The target was the transcriptional regulator CtsR from Clostridia.

Target sequence: MEGKTLADRIESYIKWLLNRSTDGVVELQRQELAERFTCVPSQISYVLSTRFTIERGYLVESRRGGGGYIRIARVPLNADTRFKAWVQEALGEYLTQEAAVELLSRLEEEGLLTRREQILLTAVINRQSLPLELPVRDQVRACIMKAVILTLMREDFPDAG

Starting minibinder sequence: NRERLRKELEALQEDFNKPVRRRLRIFREAKARAEKDIAENGGTPELEAHLEQVKAAIEKTERTKARADRVFNLFFKLLAS

Computed backbone of the complex, before any changes:
Amino acid sequence: MEGKTLADRIESYIKWLLNRSTDGVVELQRQELAERFTCVPSQISYVLSTRFTIERGYLVESRRGGGGYIRIARVPLNADTRFKAWVQEALGEYLTQEAAVELLSRLEEEGLLTRREQILLTAVINRQSLPLELPVRDQVRACIMKAVILTLMREDFPDAG
Amino acid sequence: NRERLRKELEALQEDFNKPVRRRLRIFREAKARAEKDIAENGGTPELEAHLEQVKAAIEKTERTKARADRVFNLFFKLLAS
Repeated sequence: MEGKTLADRIESYIKWLLNRSTDGVVELQRQELAERFTCVPSQISYVLSTRFTIERGYLVESRRGGGGYIRIARVPLNADTRFKAWVQEALGEYLTQEAAVELLSRLEEEGLLTRREQILLTAVINRQSLPLELPVRDQVRACIMKAVILTLMREDFPDAG
Repeated sequence: NRERLRKELEALQEDFNKPVRRRLRIFREAKARAEKDIAENGGTPELEAHLEQVKAAIEKTERTKARADRVFNLFFKLLAS
């Protein structure tokens, strides 16, 4: 059971304001928030620094010494499931070894895979690696290749080396 | 149906790029504001750390966009052949 803290109430209010904004941006004076919640401005600063971080999809700007004015922007990362569905249709339910090898080659040519990654993935999707009967073997291979494509689209995908 | 898939991919690319352009605009404007504040009023450890976080966010967003564009281009090429 989650308790309701002052920080939780301040966070909820700011999120509510952001939801009502047309651009996902609000400008506030720290003192106005402190008055609303009957707290000191340093408590507002604490909430902003802990609850509204870039890692959480927010950008907060404060002027140094300048009247307590703050700007908060929501910059949500939208996971687009329409691309997942599109890839599933475009690659199909079954993928032969020859088609998967060609796709891996094109991924390497586009710089999406290193040569080392392409060689390793070719081994992974090889029929020797998939001791299954048809059509299940080709179905599994299609699933593997779809996972590769969708992983390349992740925002948290690390840079190559 | 390659033509339908191609048209859908064009729409998906725009749906991906639109919020990315918005993120970049927000971060770049914030970078400029922080740099101006440092130039006019001097930096603090907190403001300098904020500026570095914004710069890192811009770089990450640009890399993600470039990678996504290469994935889209690969599929446009596959659908054209």

All structures and effects on binding described here were predicted by computer, not measured.

## Variant 1: Asn41His + His50Phe

In the starting binder, the first template, Asn41 made a backbone hydrogen bond to target Arg64, and His50 grazed target Leu59, Val60 and Glu61. The mutations were predicted to be tolerated, but brought no gain and were not kept. Phe50 rested against target Leu59 and Glu61, while His41 lost the hydrogen bond, so the changes may have offset each other.

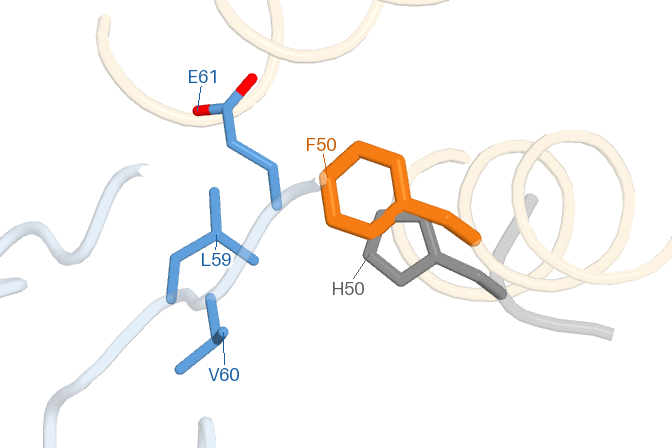
His50Phe beside target Leu59, Val60 and Glu61, with the old side chain gray, the new one orange and target residues blue. These views use one predicted model apiece and draw its polar contacts as dashes; the text counts only contacts that most of the models share.

## Variant 2: Phe16Leu + Arg70Asp

Binder Phe16 lay against target Met153, while Arg70 touched target Leu112 and hydrogen-bonded to the Glu110 backbone. Computed binding went down. Leu16 met target Asp80 instead, and Asp70 kept only the Leu112 contact. Lost hydrophobic packing or a new negative charge near Glu110 could have been responsible.

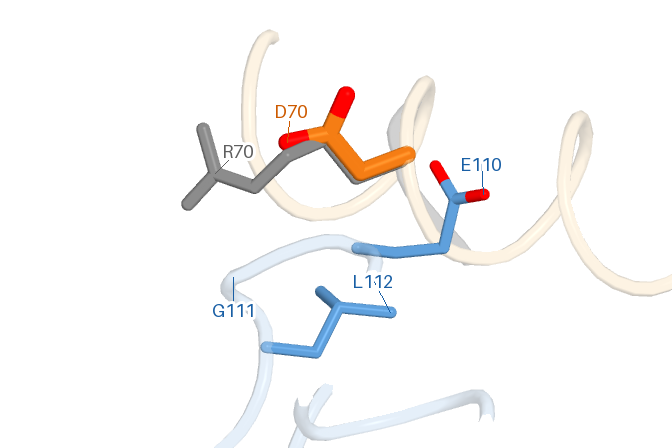
Arg70Asp with target Glu110, Gly111 and Leu112.

## Variant 3: Val20Ile + Ala68Ser

Binder Val20 had no consistent partner, and Ala68 sat against target Met153. This variant ranked level with the template, which stayed. Ile20 only brushed target Asn78 and Ser68 preserved the methionine contact, leaving the interface much as before.

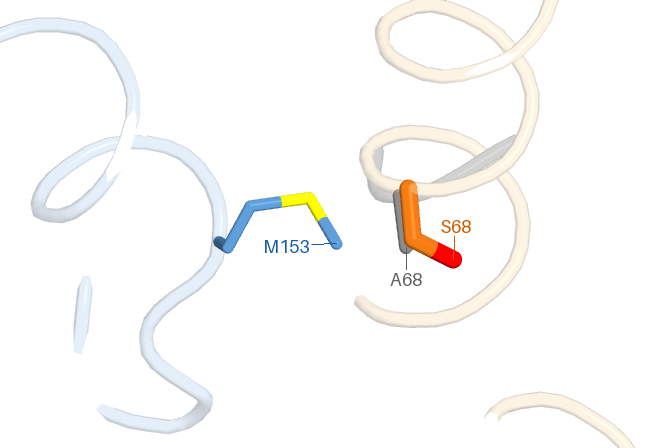
Ala68Ser next to target Met153.

## Variant 4: Ala68Ser + Phe75Leu

Binder Ala68 touched target Met153, and Phe75 nestled against target Trp86, Leu91 and Ile149. The modelled interaction hardly changed, and neither mutation was kept. Ser68 held its contact, Leu75 met target Phe83 and Trp86, and binder Leu78 reached target Leu103. This hydrophobic patch apparently accommodated a smaller nonpolar side chain.

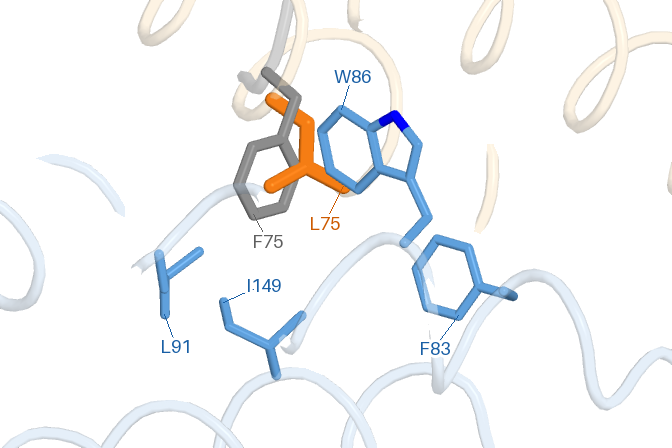
Phe75Leu among target Phe83, Trp86, Leu91 and Ile149.

## Variant 5: Asp37Glu + Gln53Lys

Binder Asp37 scarcely reached target Arg63 and Arg64, while Gln53 leaned on target Ile54. The modelled interaction got stronger, and this variant became the template. Glu37 formed a salt bridge with Arg64, plausibly through the reach of its extra methylene group, whereas Lys53 only skimmed Ile54. Neither mutation was tested alone, so the gain belonged to the pair.

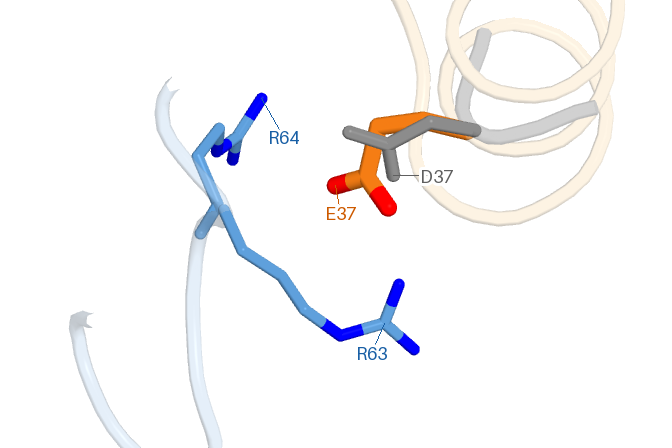
Asp37Glu with target Arg63 and Arg64.

## Variant 6: His50Lys + Val54Trp

Binder His50 lightly touched target Leu59 through Glu61, and Val54 just reached Leu59. The pair was computed to be unfavorable. Lys50 hydrogen-bonded to the target Val60 backbone, and Trp54 lay across Leu59 and Glu61. These added contacts did not explain the loss, although tryptophan's bulk may have been awkward here.

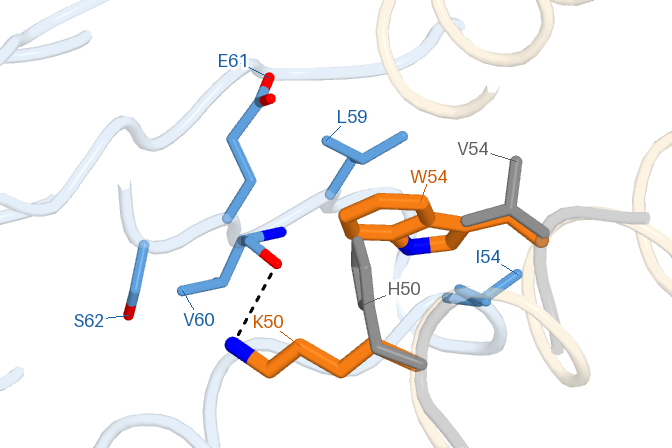
His50Lys + Val54Trp near target Ile54 and Leu59 through Ser62.

## Variant 7: Arg23Phe + Lys77Leu

Binder Arg23 lay along target Val75 and Leu77, hydrogen-bonded to the Val75 backbone and paired with Glu155. Binder Lys77 formed a salt bridge with target Glu110. Computed binding went down sharply. Phe23 rested on target Pro76, and the new leucine made only glancing contacts. Replacing two positive partners of acidic residues with nonpolar groups was a likely cause.

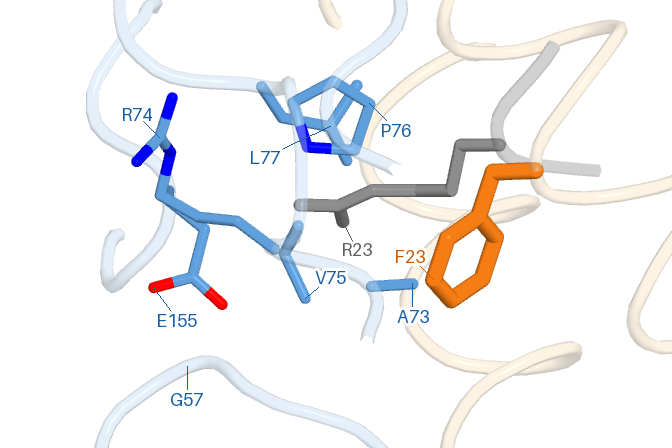
Arg23Phe with target Val75, Pro76, Leu77 and Glu155.

## Variant 8: Ala57Lys + Leu78Val

Binder Ala57 sat against target Ile54, and Leu78 against target Arg106. The variant ranked far lower. Both replacements kept their partners, but binder Val20 lost its contact with target Leu77, and binder Arg23 its backbone hydrogen bond. A long, charged lysine may have fitted poorly where alanine had been, though the shorter valine could also have contributed.

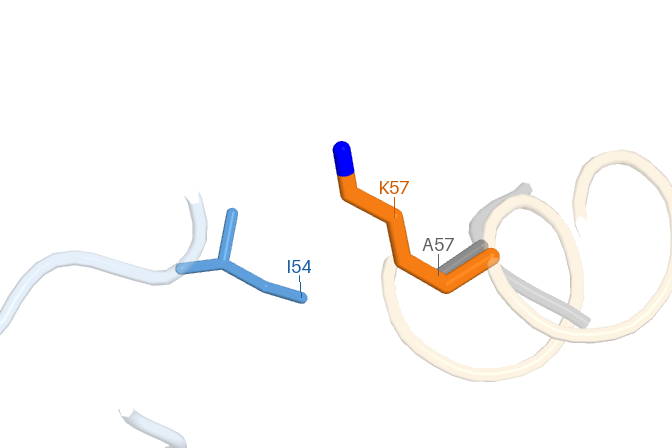
Ala57Lys beside target Ile54.

## Variant 9: Arg22Tyr + Glu48Asp

Binder Arg22 hydrogen-bonded to the backbones of target Asp23 and Arg74, whereas binder Glu48 had no regular partner. The combination was predicted to be damaging. Tyr22 kept the Asp23 bond and touched target Pro76, but the Arg74 bond disappeared, as did binder Arg23's bond to target Val75. Since Asp48 also lacked a partner, tyrosine was the likelier cause.

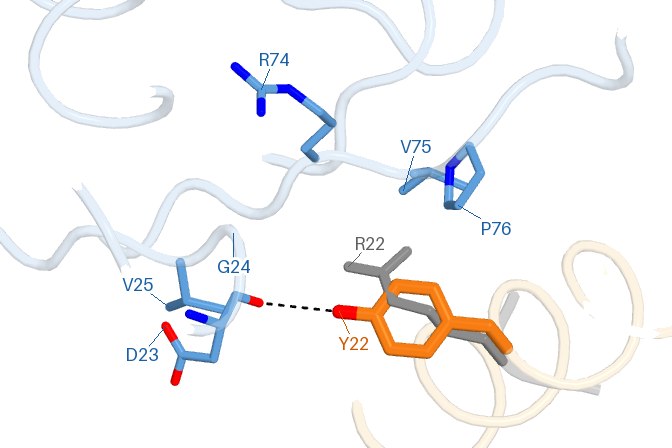
Arg22Tyr with target Asp23, Arg74, Val75 and Pro76.

## Variant 10: Ile26Trp + Arg67Lys

Binder Ile26 covered target Ala73 and Val75, while Arg67 touched target Phe157 and hydrogen-bonded to the Leu152 and Arg154 backbones. The modelled interaction got much weaker. Lys67 retained both bonds, but Trp26 turned to target Val25, and the contacts of binder residues 20, 22 and 23 changed. This suggested disruption by the large ring, without clearing the lysine.

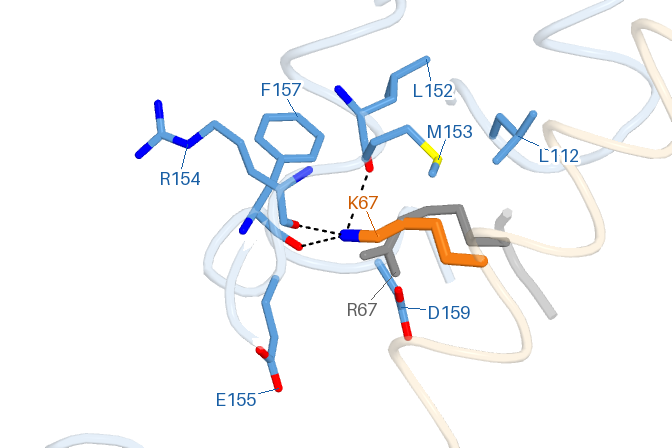
Arg67Lys near target Leu152, Met153, Arg154 and Phe157.

## Variant 11: Arg33His + Glu37Gln

Binder Arg33 paired with target Glu61 but also lay against the like-charged Arg71, and binder Glu37 paired with target Arg64. Computed binding held about steady, and the template was retained. His33 touched target Arg63, and Gln37 brushed target Gly65. Both salt bridges were gone, so either they mattered little or relief of the repulsion compensated.

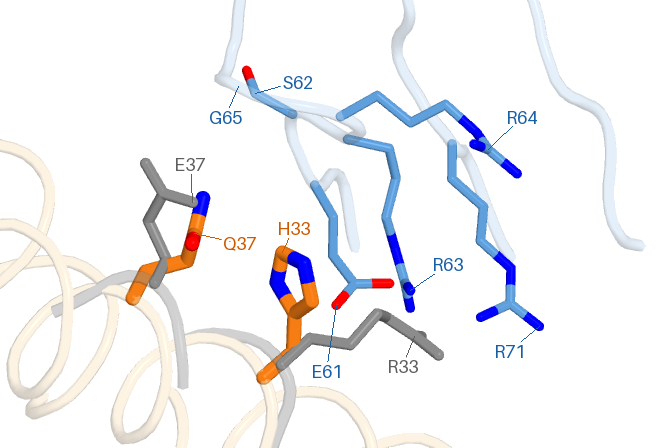
Arg33His + Glu37Gln with target Glu61 through Gly65 and Arg71.

## Variant 12: Arg23Lys + Phe75Arg

Binder Arg23 engaged target Val75, Leu77 and Glu155, and Phe75 occupied the target's Trp86, Leu91 and Ile149 patch. This variant ranked lower. Lys23 hydrogen-bonded to target Asn78 but lacked the salt bridge, Arg75 ended up near target Arg106, and the binder shifted position. A charge probably suited the hydrophobic patch less well than leucine had, although the lysine may have shared the blame.

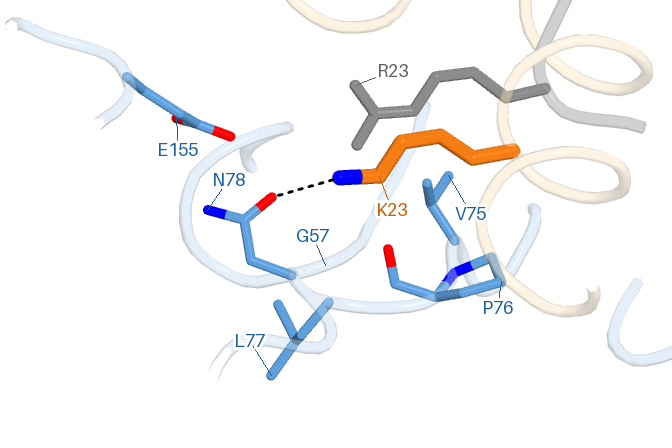
Arg23Lys beside target Val75 through Asn78 and Glu155.

## Variant 13: Thr44Ala + Lys53His

Thr44, in the binder's loop, grazed target Arg64, as Lys53 did target Ile54. Together the mutations were computed to be unfavorable. Ala44 remained marginal and His53 settled against Ile54, while binder Arg22 lost both hydrogen bonds to the target backbone. The local contacts offered no clear explanation.

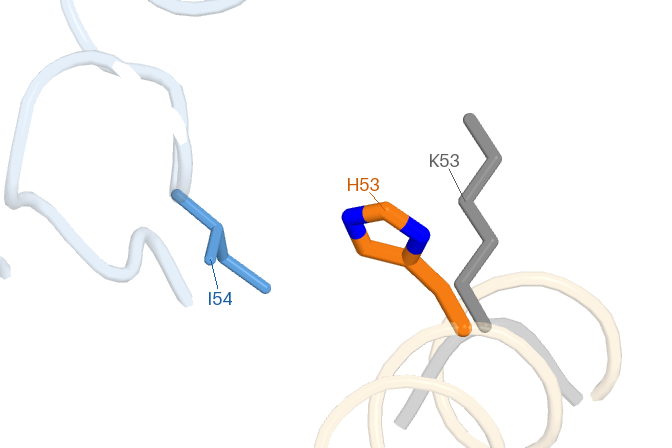
Lys53His next to target Ile54.

## Variant 14: Leu9Tyr + Arg67Lys

Binder Leu9 rested on target Trp86, and Arg67 bonded to the backbones of target Leu152 and Arg154. The modelled interaction weakened. Tyr9 hydrogen-bonded to the target Ala90 backbone, binder Leu5 left Trp86, and Lys67 touched target Met153 without the arginine's bonds. Either mutation could have been costly, since Arg67Lys was never tested alone.

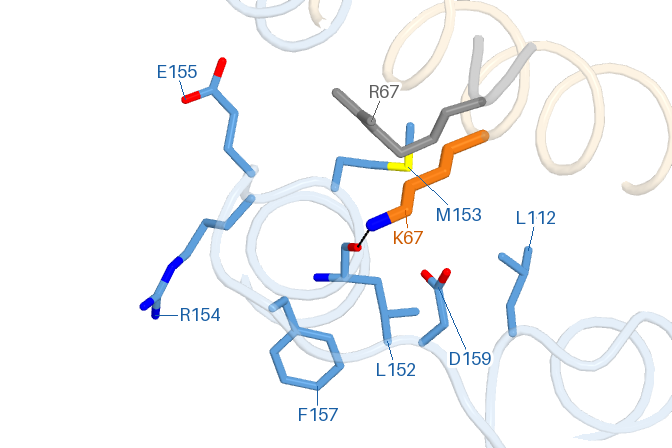
Arg67Lys with target Leu152 through Glu155 and Phe157.

## Variant 15: Pro19Gln + Arg22His

Binder Pro19 made faint contact with target Pro76 and Leu77, and Arg22 bonded to the backbones of target Asp23 and Arg74. The pair was predicted to be advantageous and entered the template. Gln19 lay against Leu77 and hydrogen-bonded to the target Asn78 backbone, while His22 kept the Arg74 bond and touched target Asp23 and Val75. Glutamine supplied a hydrogen-bond donor that proline lacks, and the two residues together probably fitted this target loop more closely.

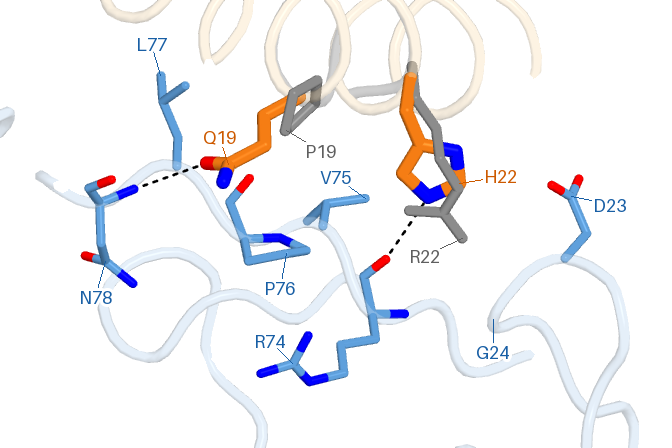
Pro19Gln + Arg22His with target Asp23 and Arg74 through Asn78.

## Variant 16: His50Arg + Thr64Val

In the new template, His50 touched target Glu61, and Thr64 touched target Leu77 and Glu155. The ranking was essentially unchanged, so the mutations were left out. Both replacements kept those contacts, and Arg50 added a hydrogen bond to the target Ser62 backbone, apparently with little net effect.

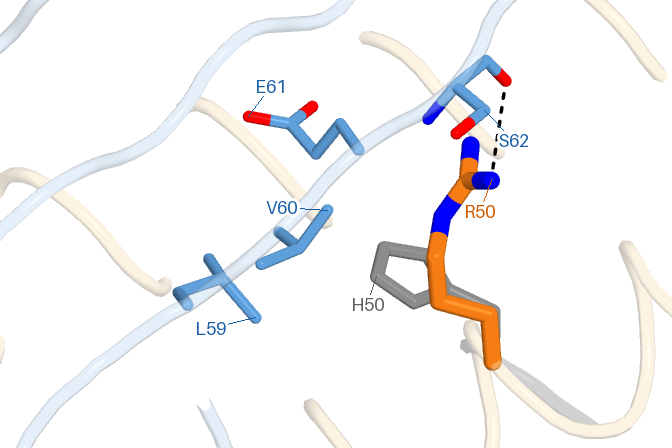
His50Arg beside target Leu59 through Ser62.

## The final design

The best design was variant 15, carrying Pro19Gln + Arg22His + Asp37Glu + Gln53Lys. It ranked far higher than the starting binder, and its interface was predicted with confidence.

Final sequence: NRERLRKELEALQEDFNKQVRHRLRIFREAKARAEKEIAENGGTPELEAHLEKVKAAIEKTERTKARADRVFNLFFKLLAS

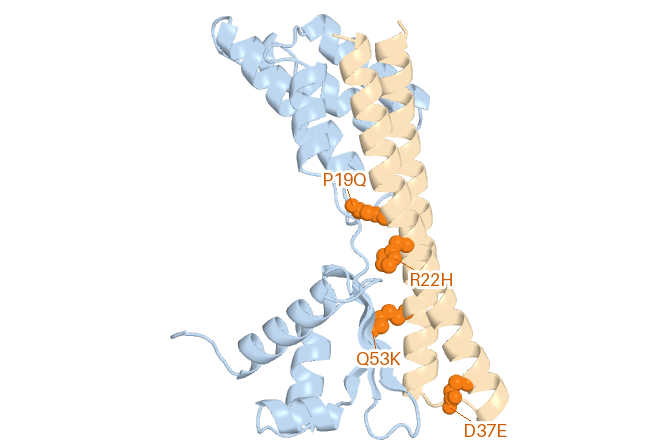
The final complex, with the target pale blue, the binder pale orange and side chains that differ from the start as orange spheres.

The predictions favored a binder that covered the target's hydrophobic helical surface, around Phe83, Trp86 and Met153, with nonpolar side chains. Binder Leu5, Leu9, Leu12, Val71, Phe72, Phe75 and Leu79 did this, and leucine also served at position 75.

Along target Arg74 to Asn78, they favored side chains able to hydrogen-bond to backbone while lying against the loop, as binder Gln19, His22 and Arg23 did. The best design also kept binder Arg67 for backbone bonds, Lys77 opposite target Glu110, and a small Ala57 against target Ile54. Binder Glu37 and Lys53 helped as a pair, although the salt bridge at 37 appeared dispensable when position 33 changed too.

Because mutations came in pairs, the things to avoid remained inferences: large aromatics at binder positions 9, 22, 26 and 54, a positive charge at 57 or 75, an acid at 70, and nonpolar replacements at 23 and 77. Additional contacts did not reliably raise computed binding, especially when existing ones along the target loop were lost.